The target is a DUF7674 domain-containing protein from Bacteroidota, possibly a single domain of it.

Target sequence: MNFIIVKRELPQQEFLQHLVKQFPAIDSEVMDEDYNGLIHLQVGCLARYANNCLSTVRLDELRRVFDFFHKTLKKVDSNTENALYVSFLERVEMEGDSINAKQARMLLQSEYLRLWYELRS

Starting minibinder sequence: MKRLRIPIRPNVPVSLSDDVSVKVFKLSKNRVIVIAYRKKGGEVEEYSGITPRENLESALEYVLQALLGEKVEVEVSLQ

A model of the two together, with the target as the first chain:
């Protein structure tokens, strides 16, 4: 069985601090007091940011978003992990044959691109 | 070797002892996230992995073995 186990060591509050440090443009949205304790809503801010990068053809910034996603999934706790899959990855709109959509999909590691297809099917 | 019968319900933690629990998140039609964790003294030790639904029992055995440091045998009852 090719089952990869990850030790989940990063608490949610430290994850959120890393998130807003890397993406200061969404700091006030992520840290909105109405979102406090609601990790899925907080992570959803990153999905909206990614979709904005895609729609405005900022592929260098989208690469930074996906690099953050790839790195942080190696250590966040399981609730944040779930939010990164269903409130971030699932919400990124990369369908179709446009050059931008194709280039965006190339920025994901192959296992997460496969997961994206599963989540949107 | 421990033998565990675990009543699994998606997204609902199942306590196995005073400080050890498992949980399963639905991820897609075909795959789940499997988690084993220990909460003790304000600290959390947690292991997870993604697996096809049909491999749920062996995935639970693997994450529990990582957490507990010993082999376990798991039988799942779905709720």
């Amino acid at each position: 069985m090719n089952f990869i186990i990850v030790k989940r060591e990063l608490p949610q509050q430290e994850f959120l601090q890393h998130l807003v440090k890397q993406f200061p443009a969404i700091d006030s949205e992520v840290m909105d007091e109405d979102y406090n304790g609601l990790i899925h809503l907080q992570v959803g801010c990153l999905a909206r940011y990614a979709n904005n990068c895609l729609s405005t053809v900022r592929l260098d910034e989208l690469r930074r978003v996906f690099d953050f996603f790839h790195k942080t999934l190696k250590k966040v706790d399981s609730n944040t992990e779930n939010a990164l899959y269903v409130s971030f990855l699932e919400r990124v709109e990369m369908e179709g044959d446009s050059i931008n959509a194709k280039q965006a999909r190339m920025l994901l590691q192959s296992e997460y691109l496969r997961l994206w297809y599963e989540l949107r099917s | 070797m421990k033998r565990l019968r675990i009543p699994i319900r998606p997204n609902v933690p199942v306590s196995l002892s005073d400080d050890v629990s498992v949980k399963v998140f639905k991820l897609s039609k075909n795959r789940v996230i499997v988690i084993a964790y220990r909460k003790k003294g304000g600290e959390v030790e947690e292991y997870s992995g993604i697996t096809p639904r049909e491999n749920l029992e062996s995935a639970l055995e693997y994450v529990l073995q990582a957490l507990l440091g010993e082999k376990v045998e798991v039988e799942v009852s779905l709720q």

Every structure and effect described here is a computed prediction, and none has been confirmed by experiment.

Q: What happens if the binder's helix takes Ser58 to Glu and Tyr62 to Lys?

A: The pair is expected to help, and this candidate becomes the baseline. Glu58 rests against target Met1, as the serine did. Lys62 gives up the tyrosine's contact with Met1 but stays against target Phe3, so an aromatic ring seems unnecessary here. The contacts do not explain the gain or show which replacement supplies it.

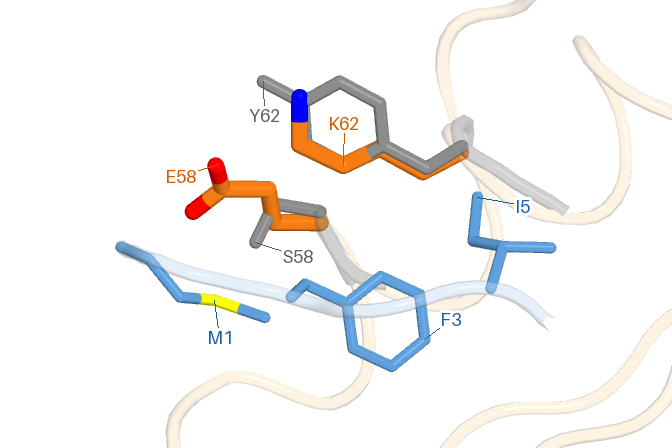
Tyr62 to Lys and Ser58 to Glu beside target Met1, Phe3 and Ile5, with old side chains gray, new ones orange and target residues blue. Throughout, dashed lines are the polar contacts of just the one model drawn; the text counts only contacts that most of the models share.

Q: What about Ser48 to Val in the binder's fourth strand, with Leu67 to Ala in its helix?

A: This is expected to hurt badly, leaving no reliable model of the complex. In the baseline, Ser48 pairs its backbone with target Val6 and hydrogen bonds to target Arg8 and Glu81. Leu67 has no lasting target contact, though shrinking it could loosen the binder's own fold. This candidate cannot separate the two effects.

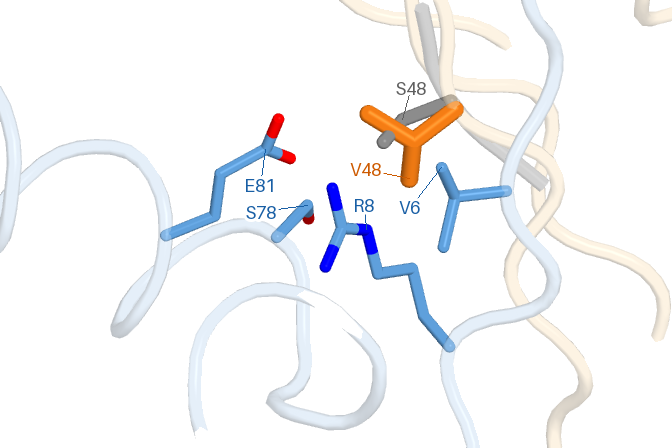
Ser48 to Val, overlaid on the baseline's pose, near target Val6, Arg8, Ser78 and Glu81.

Q: How does the binder fare with Ile35 to Ser in its third strand and Glu46 to Tyr in its fourth?

A: Together they are expected to hurt greatly, and the binder finds no dependable placement. Baseline Ile35 leans on target Ser78. Glu46 pairs backbones with target Arg8 and hydrogen bonds to Ser78, including its backbone. A bulky tyrosine may be unable to reproduce that grip on Ser78.

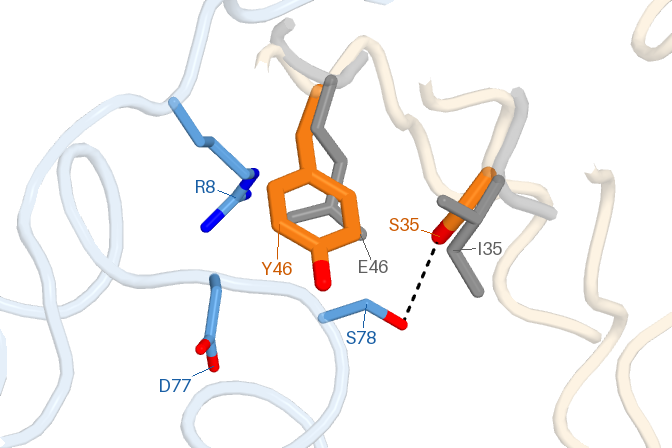
Glu46 to Tyr and Ile35 to Ser near target Arg8, Asp77 and Ser78.

Q: Suppose the binder's second and third strands take Leu27 to Ile, Arg31 to Tyr and Tyr37 to Lys?

A: These are expected to help, and all three enter the baseline. Ile27 keeps the leucine's contact with target Tyr85 and trades Leu115 and Leu119 for Val86. Tyr31 gives up the arginine's salt bridge to target Glu118, lying against that residue and Leu115 instead. Position 37 makes no stable target contact either way.

Elsewhere, binder Asn30 gains hydrogen bonds to Glu118, while binder Lys23 loses those to target Ser78 and Asn79, and binder Asn55 leaves Met1. Nonpolar contact plus neutral hydrogen bonds may serve this patch better than an exposed salt bridge, though no single replacement can take the credit.

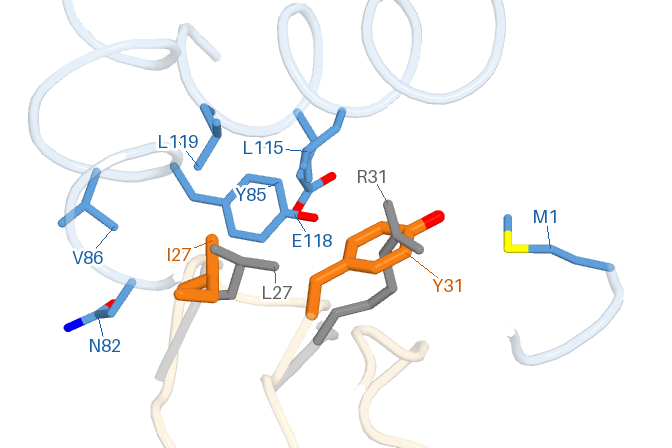
Leu27 to Ile and Arg31 to Tyr among target Tyr85, Val86, Leu115, Glu118 and Leu119.

Q: What comes of Phe25 to Leu in the binder's second strand and Val63 to Phe in its helix?

A: The combination is expected to hurt, so the baseline stands. Leu25 still meets target Asn82 but no longer reaches Ser78, and binder Ile27 slips off target Tyr85. Phe63 touches the same target residues as the valine, Phe3 and Ile5. Poorer coverage of the target's helix may outweigh the contacts gained elsewhere with its Met1, Lys7 and Arg8.

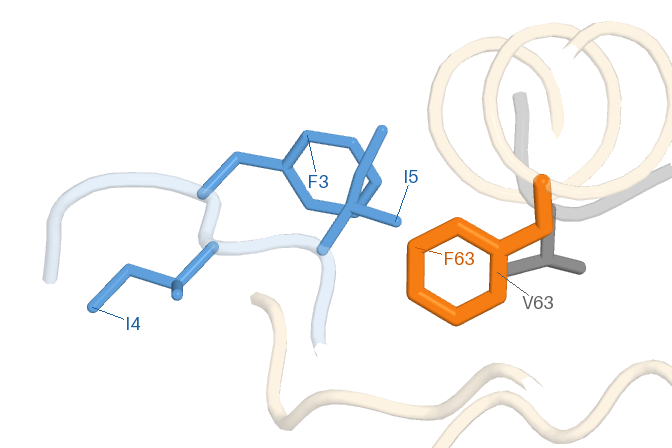
Val63 to Phe beside target Phe3, Ile4 and Ile5.

Q: And Ile27 to Glu, Ser28 to Ala and Glu45 to Leu, all in the binder's strands?

A: This candidate is expected to hurt considerably. Glu27 stays against target Tyr85 and Val86, putting a charge on a nonpolar surface. Ala28 loses the serine's hydrogen bond to target Glu118, and binder Asn30 loses its backbone bond there too. Binder Phe25 also leaves target Ser78. Leu45 meets target Lys7 more fully than the glutamate did, but this apparently cannot compensate.

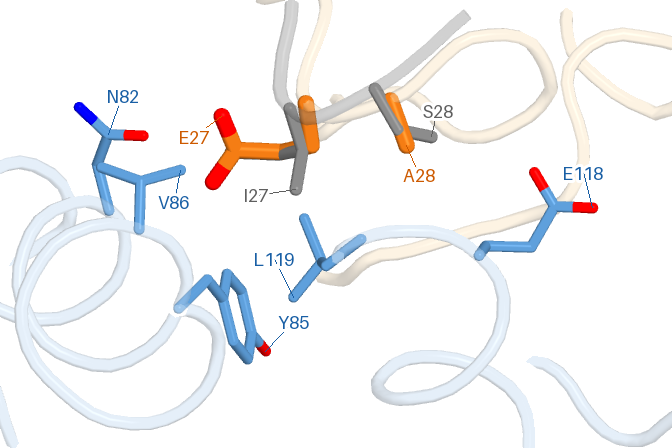
Ile27 to Glu and Ser28 to Ala near target Tyr85, Val86 and Glu118.

Q: What if the binder's fourth strand takes Glu46 to Asp and Ser48 to Val?

A: The two are expected to hurt severely, with no trustworthy complex emerging. Aspartate keeps the charge but is one carbon shorter, so it may fall short of target Ser78. Valine lacks the serine's hydroxyl for bonding to target Arg8 and Glu81. Their separate costs cannot be read from this pair.

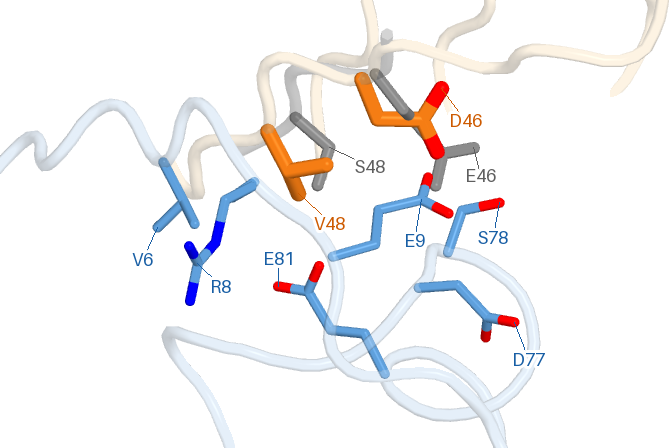
Glu46 to Asp and Ser48 to Val near target Val6, Arg8, Ser78 and Glu81.

Q: How do Phe25 to Tyr, Lys29 to Tyr and Tyr31 to Ile play out, around the turn between the binder's second and third strands?

A: They are expected to make little difference and are not kept. Tyr25 holds on to target Asn82 and exchanges contact with Ser78 for a hydrogen bond to Asn79. Tyr29 loses the lysine's faint touch on target Glu118. Ile31 covers target Leu115 and Glu118 as the tyrosine did, suggesting that nonpolar bulk matters more there than a ring. Small gains and losses elsewhere may cancel.

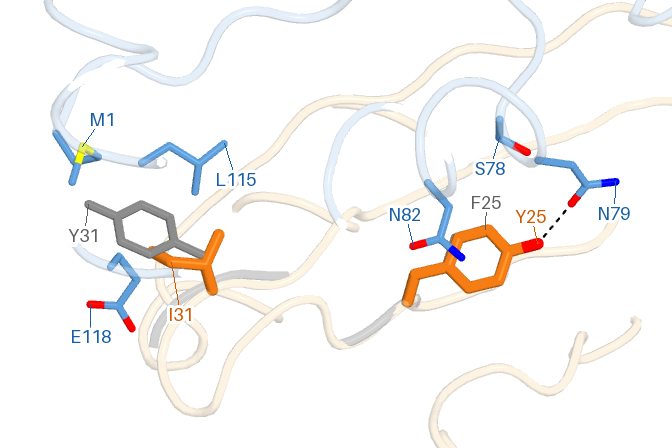
Phe25 to Tyr and Tyr31 to Ile near target Ser78, Asn79, Asn82, Leu115 and Glu118.

Q: What follows from Ile33 to Arg, Glu46 to Leu and Ile50 to Asp in the binder's sheet?

A: These are expected to hurt heavily, and the complex cannot be modelled with confidence. Baseline Ile33 sits against target Glu81, Asn82 and Tyr85, and Ile50 against Tyr85 and Leu115. The candidate puts charges at both nonpolar positions and removes the carboxylate facing target Ser78. Any of these could be responsible.

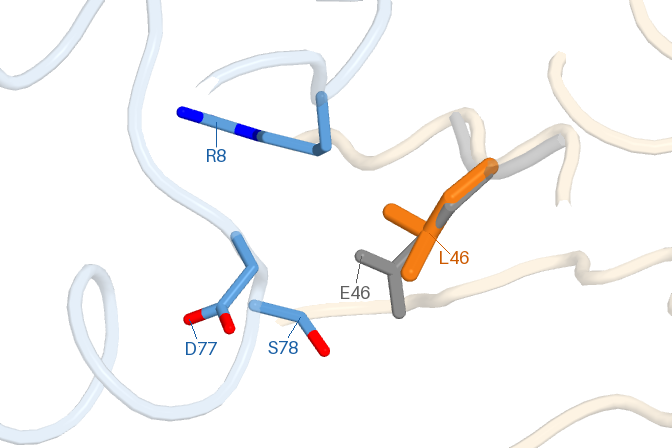
Glu46 to Leu, overlaid on the baseline's pose, near target Arg8, Asp77 and Ser78.

Q: What does binder Ile35 to Ser do by itself?

A: It is expected to help, and Ser35 joins the baseline. The serine only grazes target Ser78, where the isoleucine made fuller contact, but binder Phe25 now reaches target Asn79 and Ile27 reaches Asn82. A smaller side chain may let the sheet settle closer to the target's helix. This also points to Tyr46 as the likely trouble in the earlier pairing.

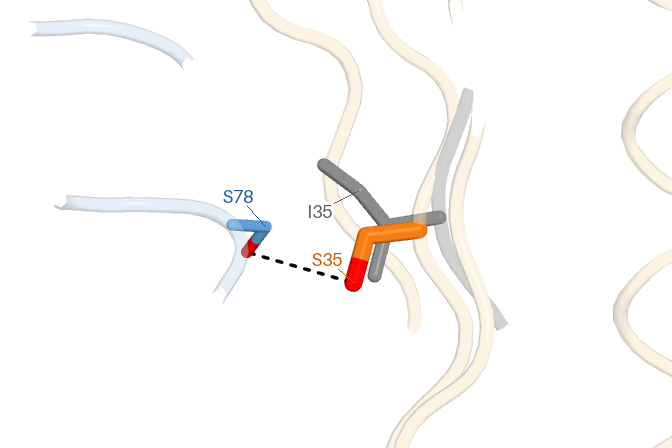
Ile35 to Ser beside target Ser78.

Q: And Ile50 to Ser, in the binder's fourth strand?

A: This replacement is expected to hurt. Isoleucine sits against the ring of target Tyr85, whereas serine merely brushes Tyr85, Phe3 and Glu81. Binder Ile27 also loses target Asn82. The position seems to need nonpolar bulk, consistent with the poor showing of the candidate carrying Asp50.

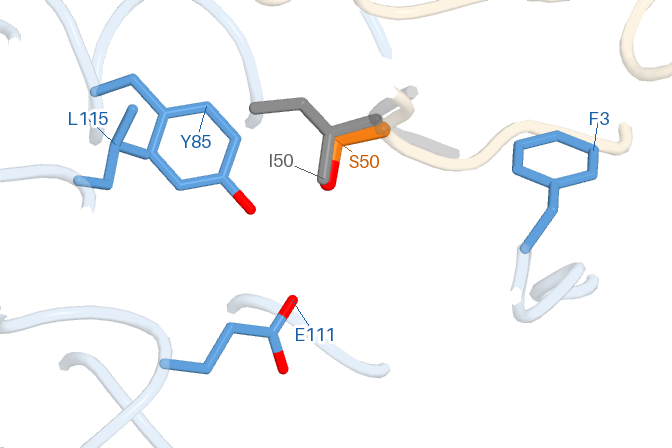
Ile50 to Ser near target Phe3, Tyr85, Glu111 and Leu115.

Q: What about binder Ser48 to Val with no other replacement?

A: It is expected to leave things about even, and the baseline keeps serine. Val48 retains the backbone pairing with target Val6. It loses the hydroxyl's hydrogen bonds, but its backbone bonds to target Arg8 and it nestles against Arg8 and Ser78. The hydroxyl thus looks dispensable. Ala67 and Asp46 become the likelier causes of the earlier setbacks with Val48, although the baseline has since changed.

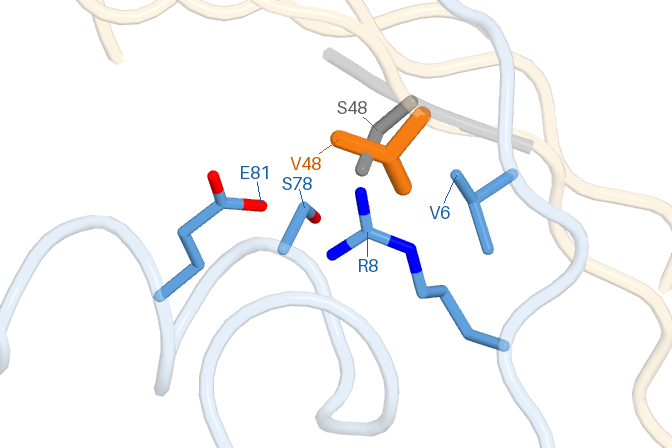
Ser48 to Val among target Val6, Arg8, Ser78 and Glu81.

Q: How about Glu46 to Lys and Tyr47 to Phe, neighbors in the binder's fourth strand?

A: They are expected to hurt a great deal, and no convincing bound arrangement appears. Phenylalanine keeps the ring that lies against target Ile5 and Lys7 in the baseline. Lysine is the stronger suspect, since it cannot accept hydrogen bonds from target Ser78 and brings a positive charge near Arg8.

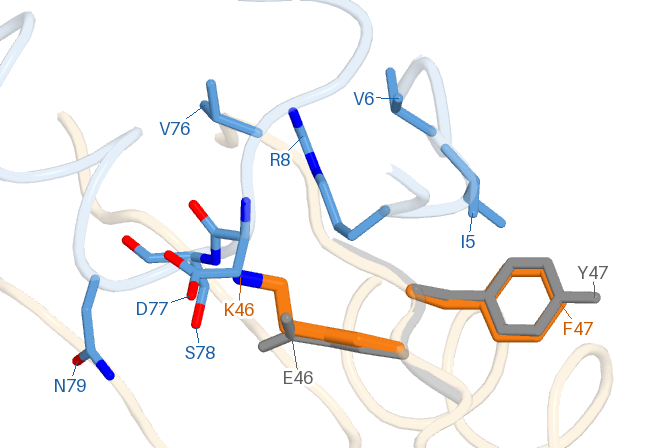
Glu46 to Lys and Tyr47 to Phe, overlaid on the baseline's pose, near target Ile5, Arg8 and Ser78.

Q: What if the binder takes Asn30 to Glu in a loop, Glu46 to Lys in the sheet and Val63 to Pro in the helix?

A: This too is expected to hurt badly, with the binder's position left uncertain. Besides reversing the charge at position 46, it swaps a hydrogen-bond partner of target Glu118 for a like charge. Proline may also distort the helix where Val63 meets target Phe3 and Ile5. The blame cannot be divided.

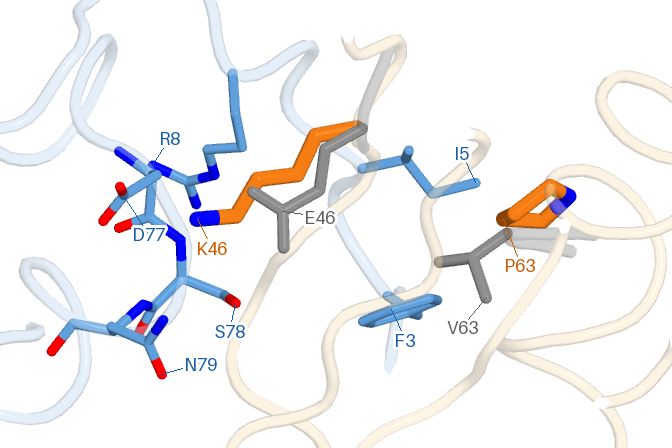
Glu46 to Lys and Val63 to Pro, overlaid on the baseline's pose, near target Phe3, Ile5, Arg8 and Ser78.

Q: What is the effect of Asn55 to Tyr, in the loop before the binder's helix?

A: No real change is expected, and the baseline stays. Neither side chain holds a consistent contact with the target, so the added ring seems to have nothing to work with.

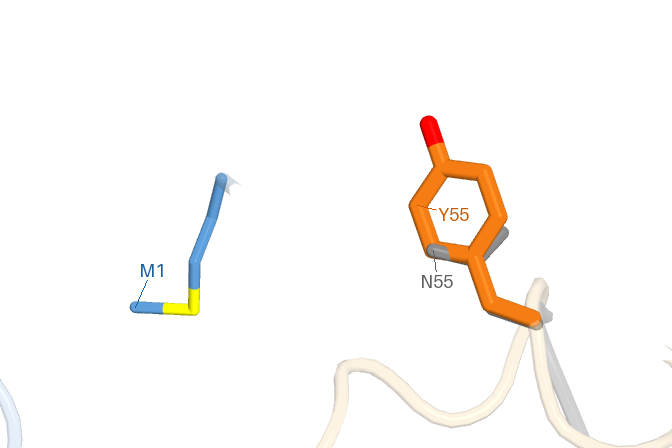
Asn55 to Tyr near target Met1.

Q: What does binder Glu46 to Arg do alone?

A: It is expected to hurt greatly. Arg46 keeps the backbone pairing and contact with target Arg8 but loses all of the glutamate's interactions with Ser78. A new salt bridge from binder Glu45 to target Lys7 does not make up for this. Strand pairing alone appears insufficient, and losing the carboxylate's hold on Ser78 could explain the other setbacks at this position too.

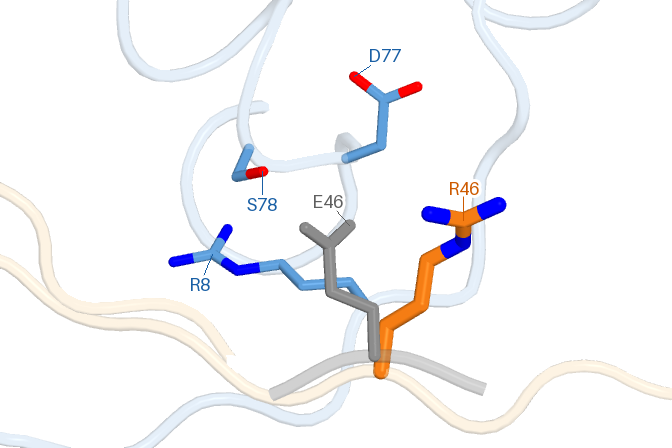
Glu46 to Arg near target Arg8, Asp77 and Ser78.

The best design overall carries Leu27 to Ile, Arg31 to Tyr, Ile35 to Ser, Tyr37 to Lys, Ser58 to Glu and Tyr62 to Lys. It is predicted to be far better than the start, with a confidently modelled interface.

Final sequence: MKRLRIPIRPNVPVSLSDDVSVKVFKISKNYVIVSAKRKKGGEVEEYSGITPRENLEEALEKVLQALLGEKVEVEVSLQ

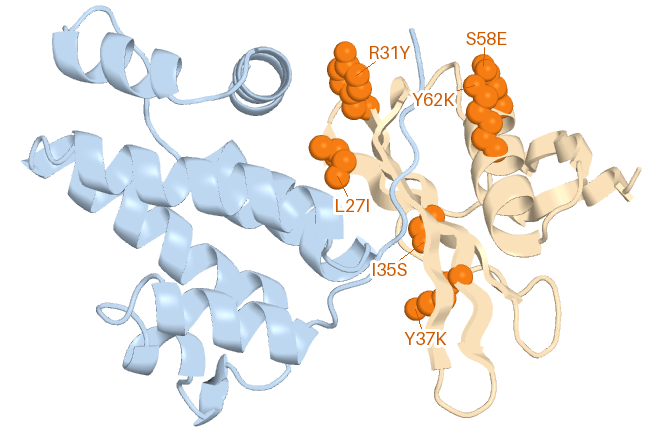
The whole final complex, with the target pale blue, the binder pale orange and side chains that differ from the start as orange spheres.

The predictions favor a binder whose fourth strand pairs with target Val6 and Arg8, with glutamate at position 46 hydrogen bonding to target Ser78. Serine or valine serves at 48. They favor nonpolar side chains at binder 27, 33 and 50 around target Tyr85, an aromatic ring at 25 by Asn82, and a small residue at 35. At target Glu118, the favored arrangement is hydrogen bonding from binder Ser28 and Asn30, with a largely nonpolar residue at 31 that also covers Leu115. Binder Tyr47, Thr51, Ala59, Lys62 and Val63 cover target Phe3, Ile5 and Lys7 between them.

Above all, the predictions argue against replacing Glu46. They also disfavor a small polar residue at 50 and, on the less certain evidence of combined replacements, charges facing Tyr85, lost hydrogen bonds to Glu118 and a smaller residue in place of Leu67.